Mutating a minibinder against Escherichia coli universal stress protein F

Target, universal stress protein F from E. coli O157:H7: MNRTILVPIDISDSELTQRVISHVEAEAKIDDAEVHFLTVIPSLPYYASLGLAYSAELPAMDDLKAEAKSQLEEIIKKFKLPTDRVHVHVEEGSPKDRILELAKKIPAHMIIIASHRPDITTYLLGSNAAAVVRHAECSVLVVR

Starting binder, 79 residues: GRERIRIDGREYIFVPVIVYDEADKDGNIPIIYKLMYKDLDDPSDDYEPLKSYVYRYNLNTGELEFLVVWTPDQLEAFL

In silico complex, binder last:
Amino acid sequence: MNRTILVPIDISDSELTQRVISHVEAEAKIDDAEVHFLTVIPSLPYYASLGLAYSAELPAMDDLKAEAKSQLEEIIKKFKLPTDRVHVHVEEGSPKDRILELAKKIPAHMIIIASHRPDITTYLLGSNAAAVVRHAECSVLVVR
Amino acid sequence: GRERIRIDGREYIFVPVIVYDEADKDGNIPIIYKLMYKDLDDPSDDYEPLKSYVYRYNLNTGELEFLVVWTPDQLEAFL
């Protein structure tokens, strides 16, 4: 049975993505592993849903997911992996929760995750590696 | 993990965490074995973290040295 590797990707941060490419390729090559890429997009802000007229014009979540999937598929082309061993996931919510949920569901033998930037100018993925490591029940490779 | 240790109504596992950082000039990386548990009486499927055994591994020599035991909060702060 080949290993299953979960690779969370922040589609808004190409530097973090670049850091994991060689590690994912090396780990997957060891045993021809199945590689599951996941990107998590934020839920629309709670207070935006509380009746700001401006917020009523926000895009539908399905359209946001479709755009995120398209961007993730372009990013995945940078990884030298057999296409029949690549799986694509787009989820909505808390990145740490969605990562941990998917790791249990597939199930993952290993999570490979880049250390996120602490800078708040990107959306909220700054401490996700720490939170994932705290709760993960499978092996984790952290790339800094 | 593969090995499950059952003592006094709890089940324990060790979860490896490897931290790779190119900035480690001496070729040393942390390898951390996170100890987790769950109560066998609890219907929950989730393990909770308990403590972590931290080692230094030298990529050049293959030497492994035990350093310290961390709480879950200390591990999180390191990352």
């Amino acid at each position: 049975m080949n290993r299953t590797i979960l690779v969370p990707i922040d589609i808004s941060d190409s530097e973090l993505t670049q850091r994991v490419i060689s590690h994912v390729e090396a780990e997957a090559k060891i045993d021809d592993a199945e590689v599951h890429f996941l990107t998590v997009i934020p839920s629309l802000p709670y207070y935006a849903s509380l009746g700001l007229a401006y917020s009523a014009e926000l895009p539908a979540m399905d359209d946001l997911k479709a755009e995120a999937k398209s961007q993730l598929e372009e990013i995945i082309k940078k990884f030298k992996l057999p296409t029949d061993r690549v799986h694509v996931h787009v989820e909505e919510g808390s990145p740490k929760d969605r990562i941990l949920e998917l790791a249990k569901k597939i199930p993952a033998h290993m999570i490979i995750i880049a250390s996120h930037r602490p800078d708040i100018t990107t959306y909220l993925l700054g401490s996700n590696a720490a939170a994932v490591v705290r709760h993960a029940e499978c092996s984790v490779l952290v790339v800094r | 993990g593969r090995e499950r240790i059952r003592i006094d109504g709890r089940e324990y596992i060790f979860v490896p965490v490897i931290v790779y950082d190119e900035a480690d000039k001496d070729g040393n990386i942390p390898i951390i074995y996170k100890l987790m548990y769950k109560d066998l009486d609890d219907p929950s499927d989730d393990y909770e973290p308990l403590k972590s055994y931290v080692y230094r591994y030298n990529l050049n020599t293959g030497e492994l040295e035990f350093l310290v035991v961390w709480t879950p909060d200390q591990l999180e702060a390191f990352l």

The site centred on the target's C-terminal strand, Ser139 to Arg144, and the preceding helix and loop. Binder residues 15 to 21 ran alongside that strand, pairing through backbone hydrogen bonds, while the binder's terminal helix lay against target Ala130, Val133 and Arg134. All structures and binding effects described here were computed, not measured. Each design was made from the baseline, the best binder up to that point, and compared with it.

With Val17→Thr and Asp46→Tyr adopted, the target was predicted to be held more weakly. Thr17 packed against target Val133 as valine had, but brought a hydroxyl to a nonpolar contact. Tyr46, in a loop, rested on target Lys104 where aspartate had formed a salt bridge. Either change could have been costly, and neither was kept.

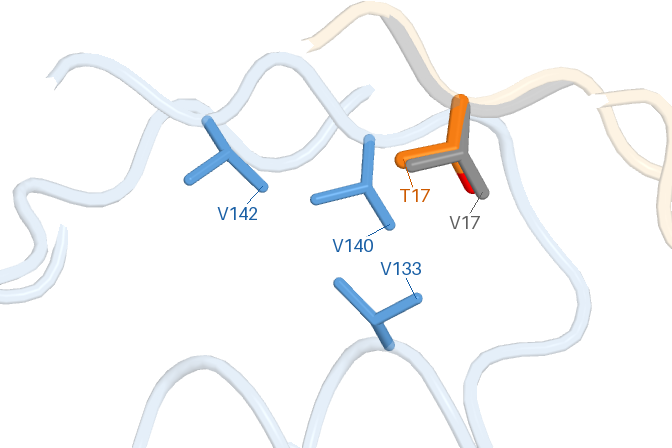
Val17→Thr beside target Val133, Val140 and Val142, with the old side chain gray, the new one orange and target residues blue. Here and below, any dashes link polar atoms that lie close in one sampled model; the discussion ignores those that don't recur across predictions.

Variant Lys34→Gly with Tyr47→Ala, modelled against the target, showed a large loss in affinity. No reliable bound arrangement emerged. Lys34, on a binder strand, had hydrogen-bonded to the backbone of target Val133, Arg134 and Ala136, and loop residue Tyr47 had packed on target Glu137. A lysine suits the exposed carbonyls at a helix end, an interaction glycine cannot supply.

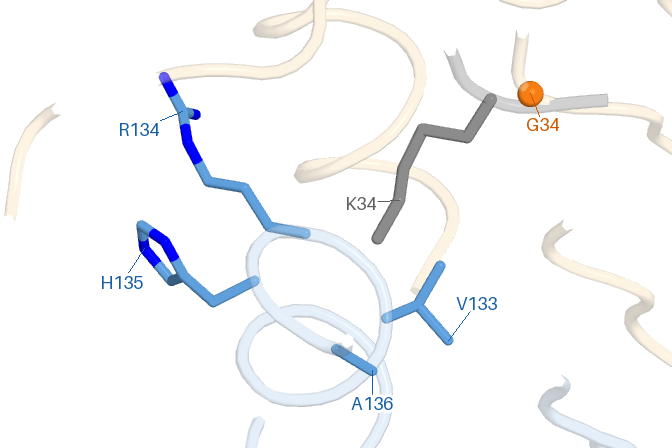
Lys34→Gly, overlaid on the baseline pose, near target Val133, Arg134, His135 and Ala136.

The binder bearing Ala23→Asp and Tyr33→Gly was predicted to stick better than the baseline, and replaced it. Ala23 had made no lasting contact, whereas Asp23 reached from its loop to form a salt bridge with target Arg117. Strand position 33 stayed off the target. The charge pair was a plausible cause, though binder Val17 also gained packing on target Val140.

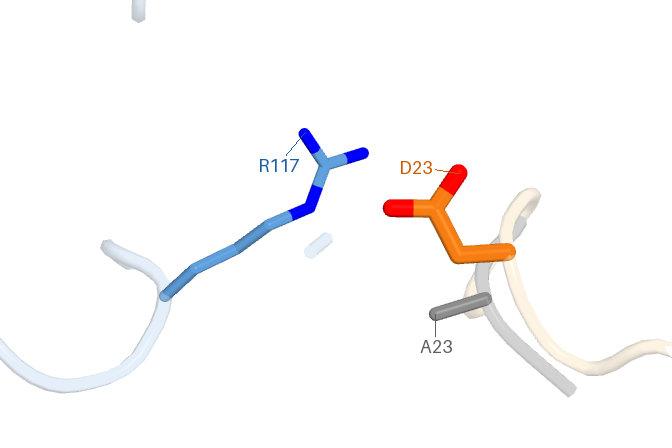
Ala23→Asp with target Arg117.

The Asp26→Glu, Val68→Gly variant bound more tightly in the prediction and became the new baseline. Neither loop position 26 nor strand position 68 touched the target steadily, before or after, so the contacts did not explain the gain.

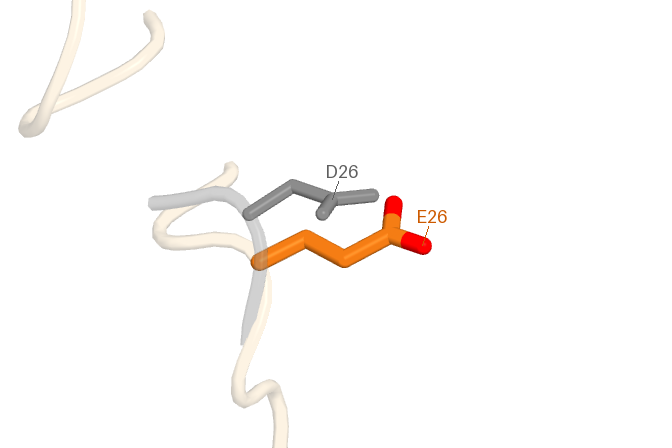
Asp26→Glu, with no target residue near enough to draw.

Judged against the baseline, the computed hold of Pro16→Val with Val19→Ile was neither firmer nor looser. On the pairing strand, Val16 preserved the backbone bond to target Val140. Ile19 retained packing on target Val142 and Arg144 and extended to Leu124 and Leu125. Elsewhere, binder Asp73 lost its salt bridge to target Arg134, so gains and losses may have cancelled. The baseline stayed.

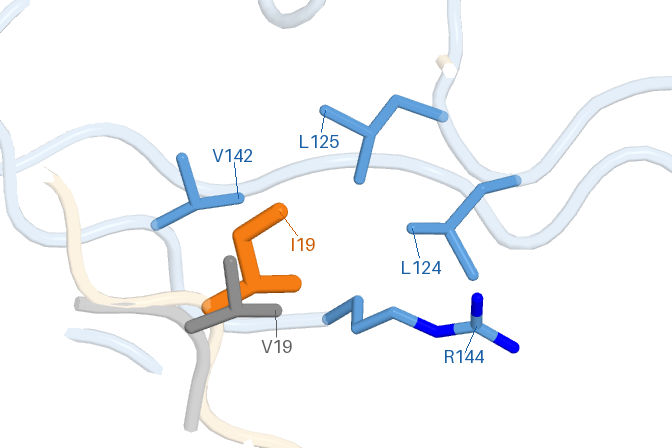
Val19→Ile among target Leu124, Leu125, Val142 and Arg144.

Adopting Glu76→Asp and Leu79→Ala weakened the predicted hold, and both were dropped. Asp76, in the binder helix, kept the salt bridge to target Arg134 but no longer packed on Ala130. The terminal Ala79 still met target Ala130 and Val133. Shorter side chains probably covered this nonpolar patch less well.

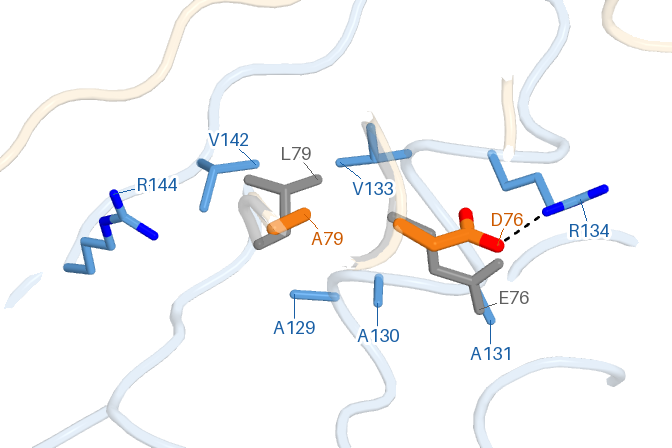
Leu79→Ala and Glu76→Asp facing target Ala130, Val133 and Arg134.

Modelling Ile13→Leu with Ile18→Phe gave essentially no change in affinity, and the baseline stood. Leu13 packed on target Glu137 just as isoleucine had. Phe18 lost packing on target Leu141 but kept the backbone bonds to Val140 and Val142, suggesting that the main chain mattered more here than the side chain.

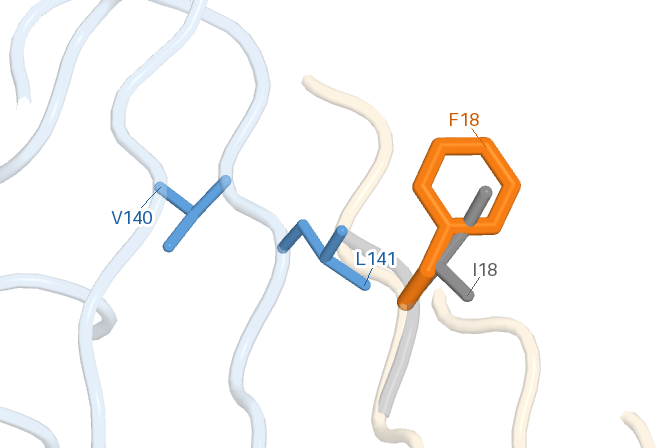
Ile18→Phe alongside target Val140 and Leu141.

Carrying Val19→Thr and Glu76→Ala, the binder was expected to stick far worse than the baseline. The model could not place it with confidence. Threonine put a hydroxyl where valine had packed on target Val142 and Arg144, and alanine removed the carboxylate that had paired with target Arg134. The two effects could not be separated.

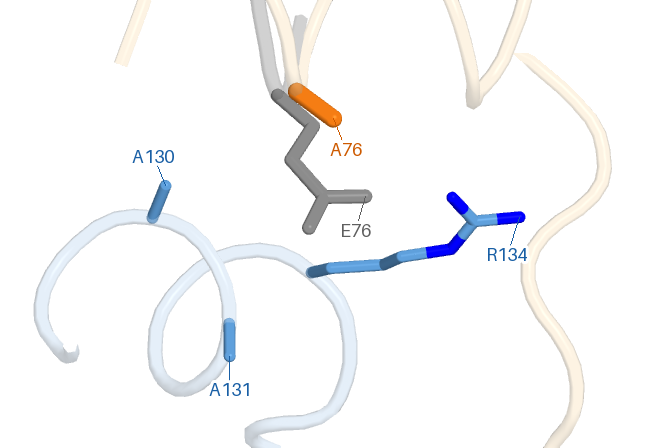
Glu76→Ala, superimposed on the baseline pose, near target Ala130, Ala131 and Arg134.

The Asp45→Gly, Asp73→Tyr variant was computed to bind less tightly and was set aside. Loop residue 45 lost its backbone hydrogen bond to target Lys104. In the helix, Tyr73 only grazed target Arg134, which aspartate had held in a salt bridge, and binder Glu76 lost its packing on target Ala130. A neutral ring was probably a poorer partner for the arginine.

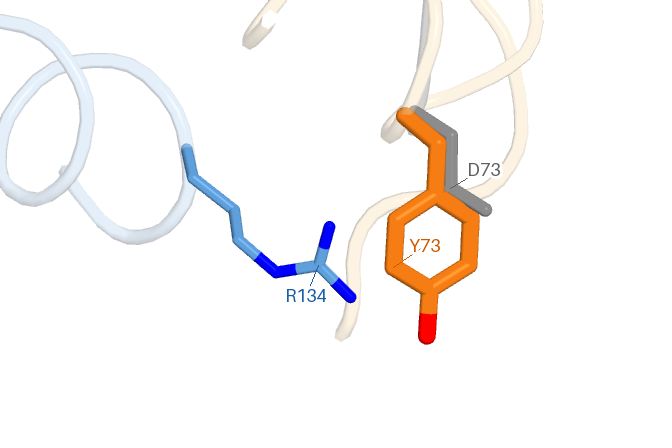
Asp73→Tyr next to target Arg134.

Relative to the baseline, Asp45→Glu with Pro49→Ile had about the same predicted grip and was not retained. Glu45 also gave up the bond to target Lys104, hinting that this bond was dispensable. Strand residue Ile49 packed on target Arg134, which proline had only brushed, but binder Met36 lost contact with target His135 and Glu137.

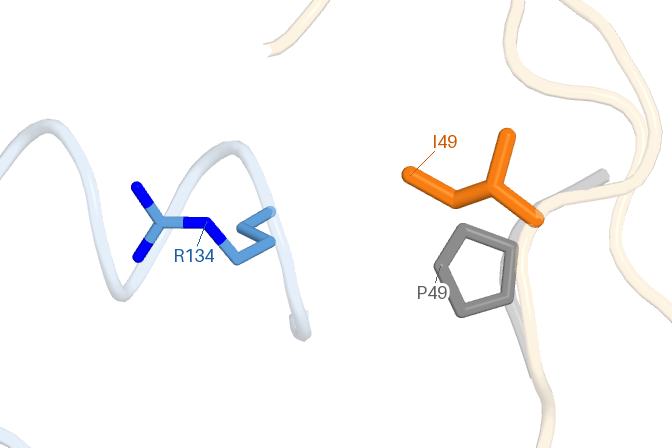
Pro49→Ile next to target Arg134.

With Lys34→Asp and Leu79→Asn in place, the predicted hold was far weaker. No dependable complex was obtained. Aspartate offered a negative charge to the target backbone carbonyls that lysine had bonded, and asparagine brought a polar amide to target Ala130 and Val133. Both looked chemically mismatched, and both were discarded.

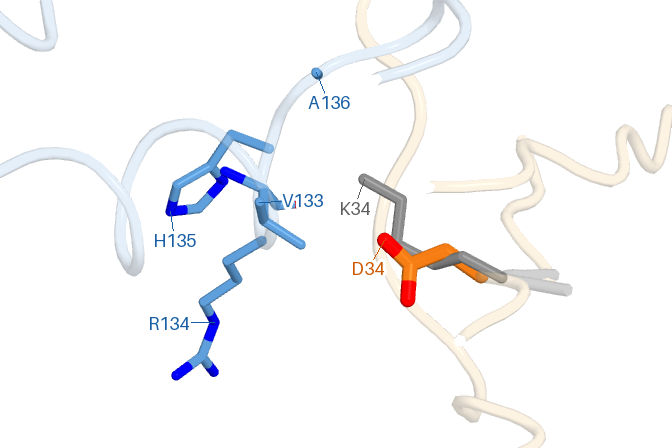
Lys34→Asp, placed on the baseline pose, near target Val133, Arg134, His135 and Ala136.

Variant Ile13→Tyr with Asp23→Tyr showed a large computed loss in affinity. Tyr13 kept the packing on target Glu137 and added a hydrogen bond to its backbone. Tyr23, however, made no steady contact, so that position's salt bridge to target Arg117 disappeared, as did binder Met36's packing on target His135 and Glu137. This supported a role for an acid near Arg117 without isolating it.

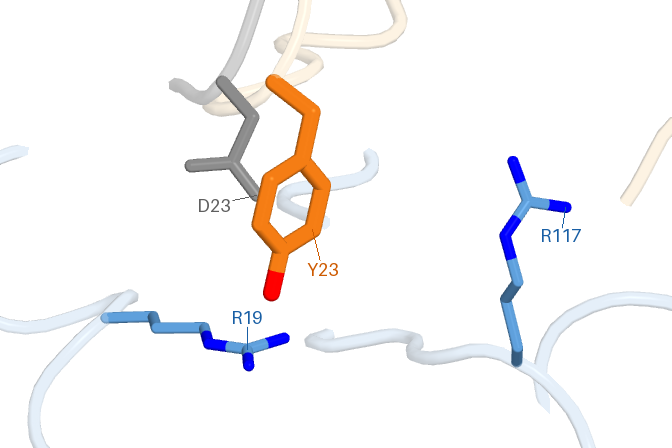
Asp23→Tyr with target Arg19 and Arg117.

The binder bearing Arg2→Pro and Pro30→Ile stuck better in the model and became the baseline. Arg2 had hydrogen-bonded to target Ser139, while Pro2 merely skimmed target Glu137, and strand position 30 remained out of contact. Binder Tyr20 and Glu22 gained packing on target Leu141 and Val143 respectively, as Ile18 left Leu141. The benefit may have come indirectly, from how the strand settled.

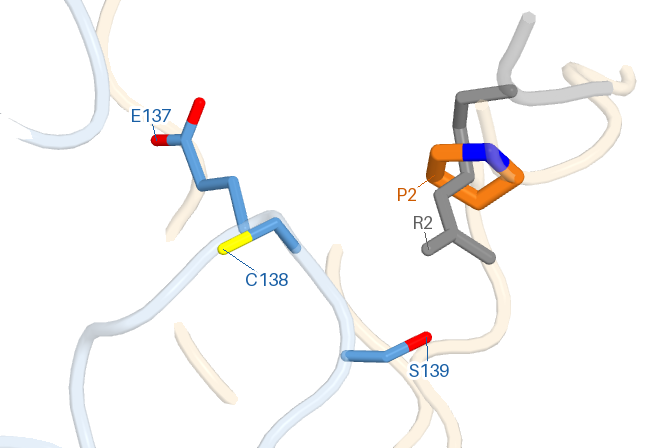
Arg2→Pro near target Glu137, Cys138 and Ser139.

The Ile18→Leu, Val19→Glu variant was predicted to bind far less tightly and was rejected. Its position on the target was uncertain. Since position 18 had accepted phenylalanine, the likelier cause was a charge replacing the valine that packed on target Val142, even with target Arg144 nearby.

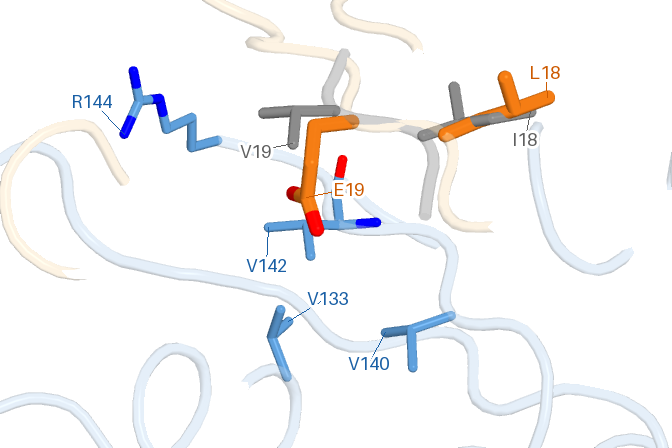
Ile18→Leu and Val19→Glu, overlaid on the baseline pose, beside target Val133, Val140, Val142 and Arg144.

Against the baseline, the modelled hold of Asp24→Glu with Glu26→Asp was looser, and the pair was not kept. Neither loop position contacted the target in either form, leaving the loss unexplained. Reversing the earlier mutation at 26 may have contributed, but that position never changed alone.

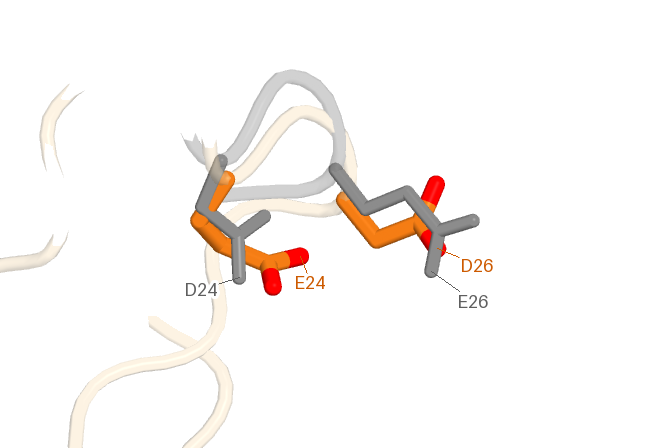
Asp24→Glu and Glu26→Asp, with no target residue within drawing range.

When Val15→Phe and Leu79→Phe were introduced, the target was predicted to be held more weakly. Phe15 packed on target Glu137 and Cys138 as valine had, and Phe79 added target Val142 to its contacts with Ala130 and Val133. The contacts gave no clear reason for the loss, though the rigid rings may have fitted less comfortably. The baseline was unchanged.

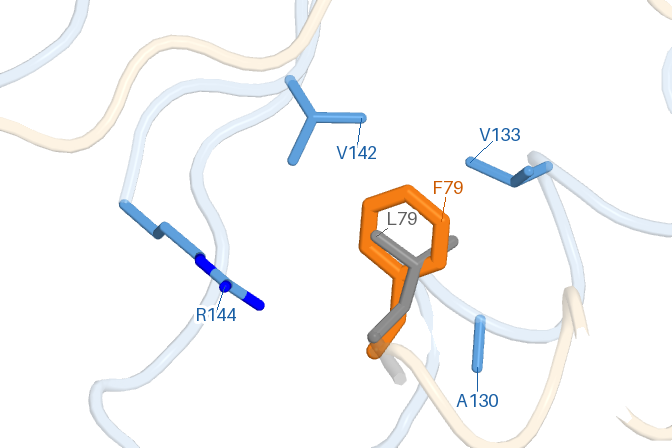
Leu79→Phe among target Ala130, Val133, Val142 and Arg144.

The best design overall carried Arg2→Pro, Ala23→Asp, Asp26→Glu, Pro30→Ile, Tyr33→Gly and Val68→Gly, and was predicted to bind far better than the starting binder. In its confidently modelled interface, the salt bridge to target Arg117 came from binder Asp21 rather than Asp23.

Final binder: GPERIRIDGREYIFVPVIVYDEDDKEGNIIIIGKLMYKDLDDPSDDYEPLKSYVYRYNLNTGELEFLGVWTPDQLEAFL

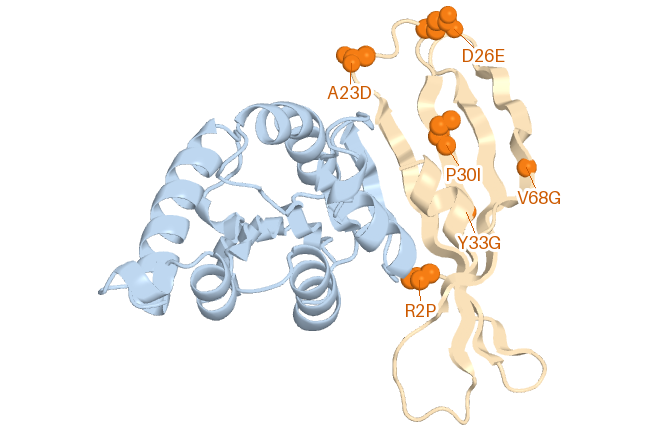
The final complex, with the target pale blue, the binder pale orange and side chains that differ from the start as orange spheres.

Because mutations came in pairs, each single-position preference remained an inference. The predictions favored a binder strand whose backbone at 16, 18, 20 and 22 paired with target Val140, Val142 and Arg144, with compact nonpolar side chains between: valine at 15 and 17, and valine or isoleucine at 19. They favored lysine at 34 for the backbone at the end of the target helix, tyrosine at 47 against target Glu137, and leucine at 79 over target Ala130 and Val133. Around the edge they favored acids facing the target's positive residues: Asp21 or Asp23 near Arg117, Asp46 near Lys104, and Asp73 and the longer Glu76 near Arg134.

The models argued against polar or charged side chains at binder positions 17, 19 and 79, removing Lys34, trading those acids for neutral residues, and adding bulk simply to touch more of the target. They also favored exploring positions off the interface, where most of the retained mutations lay.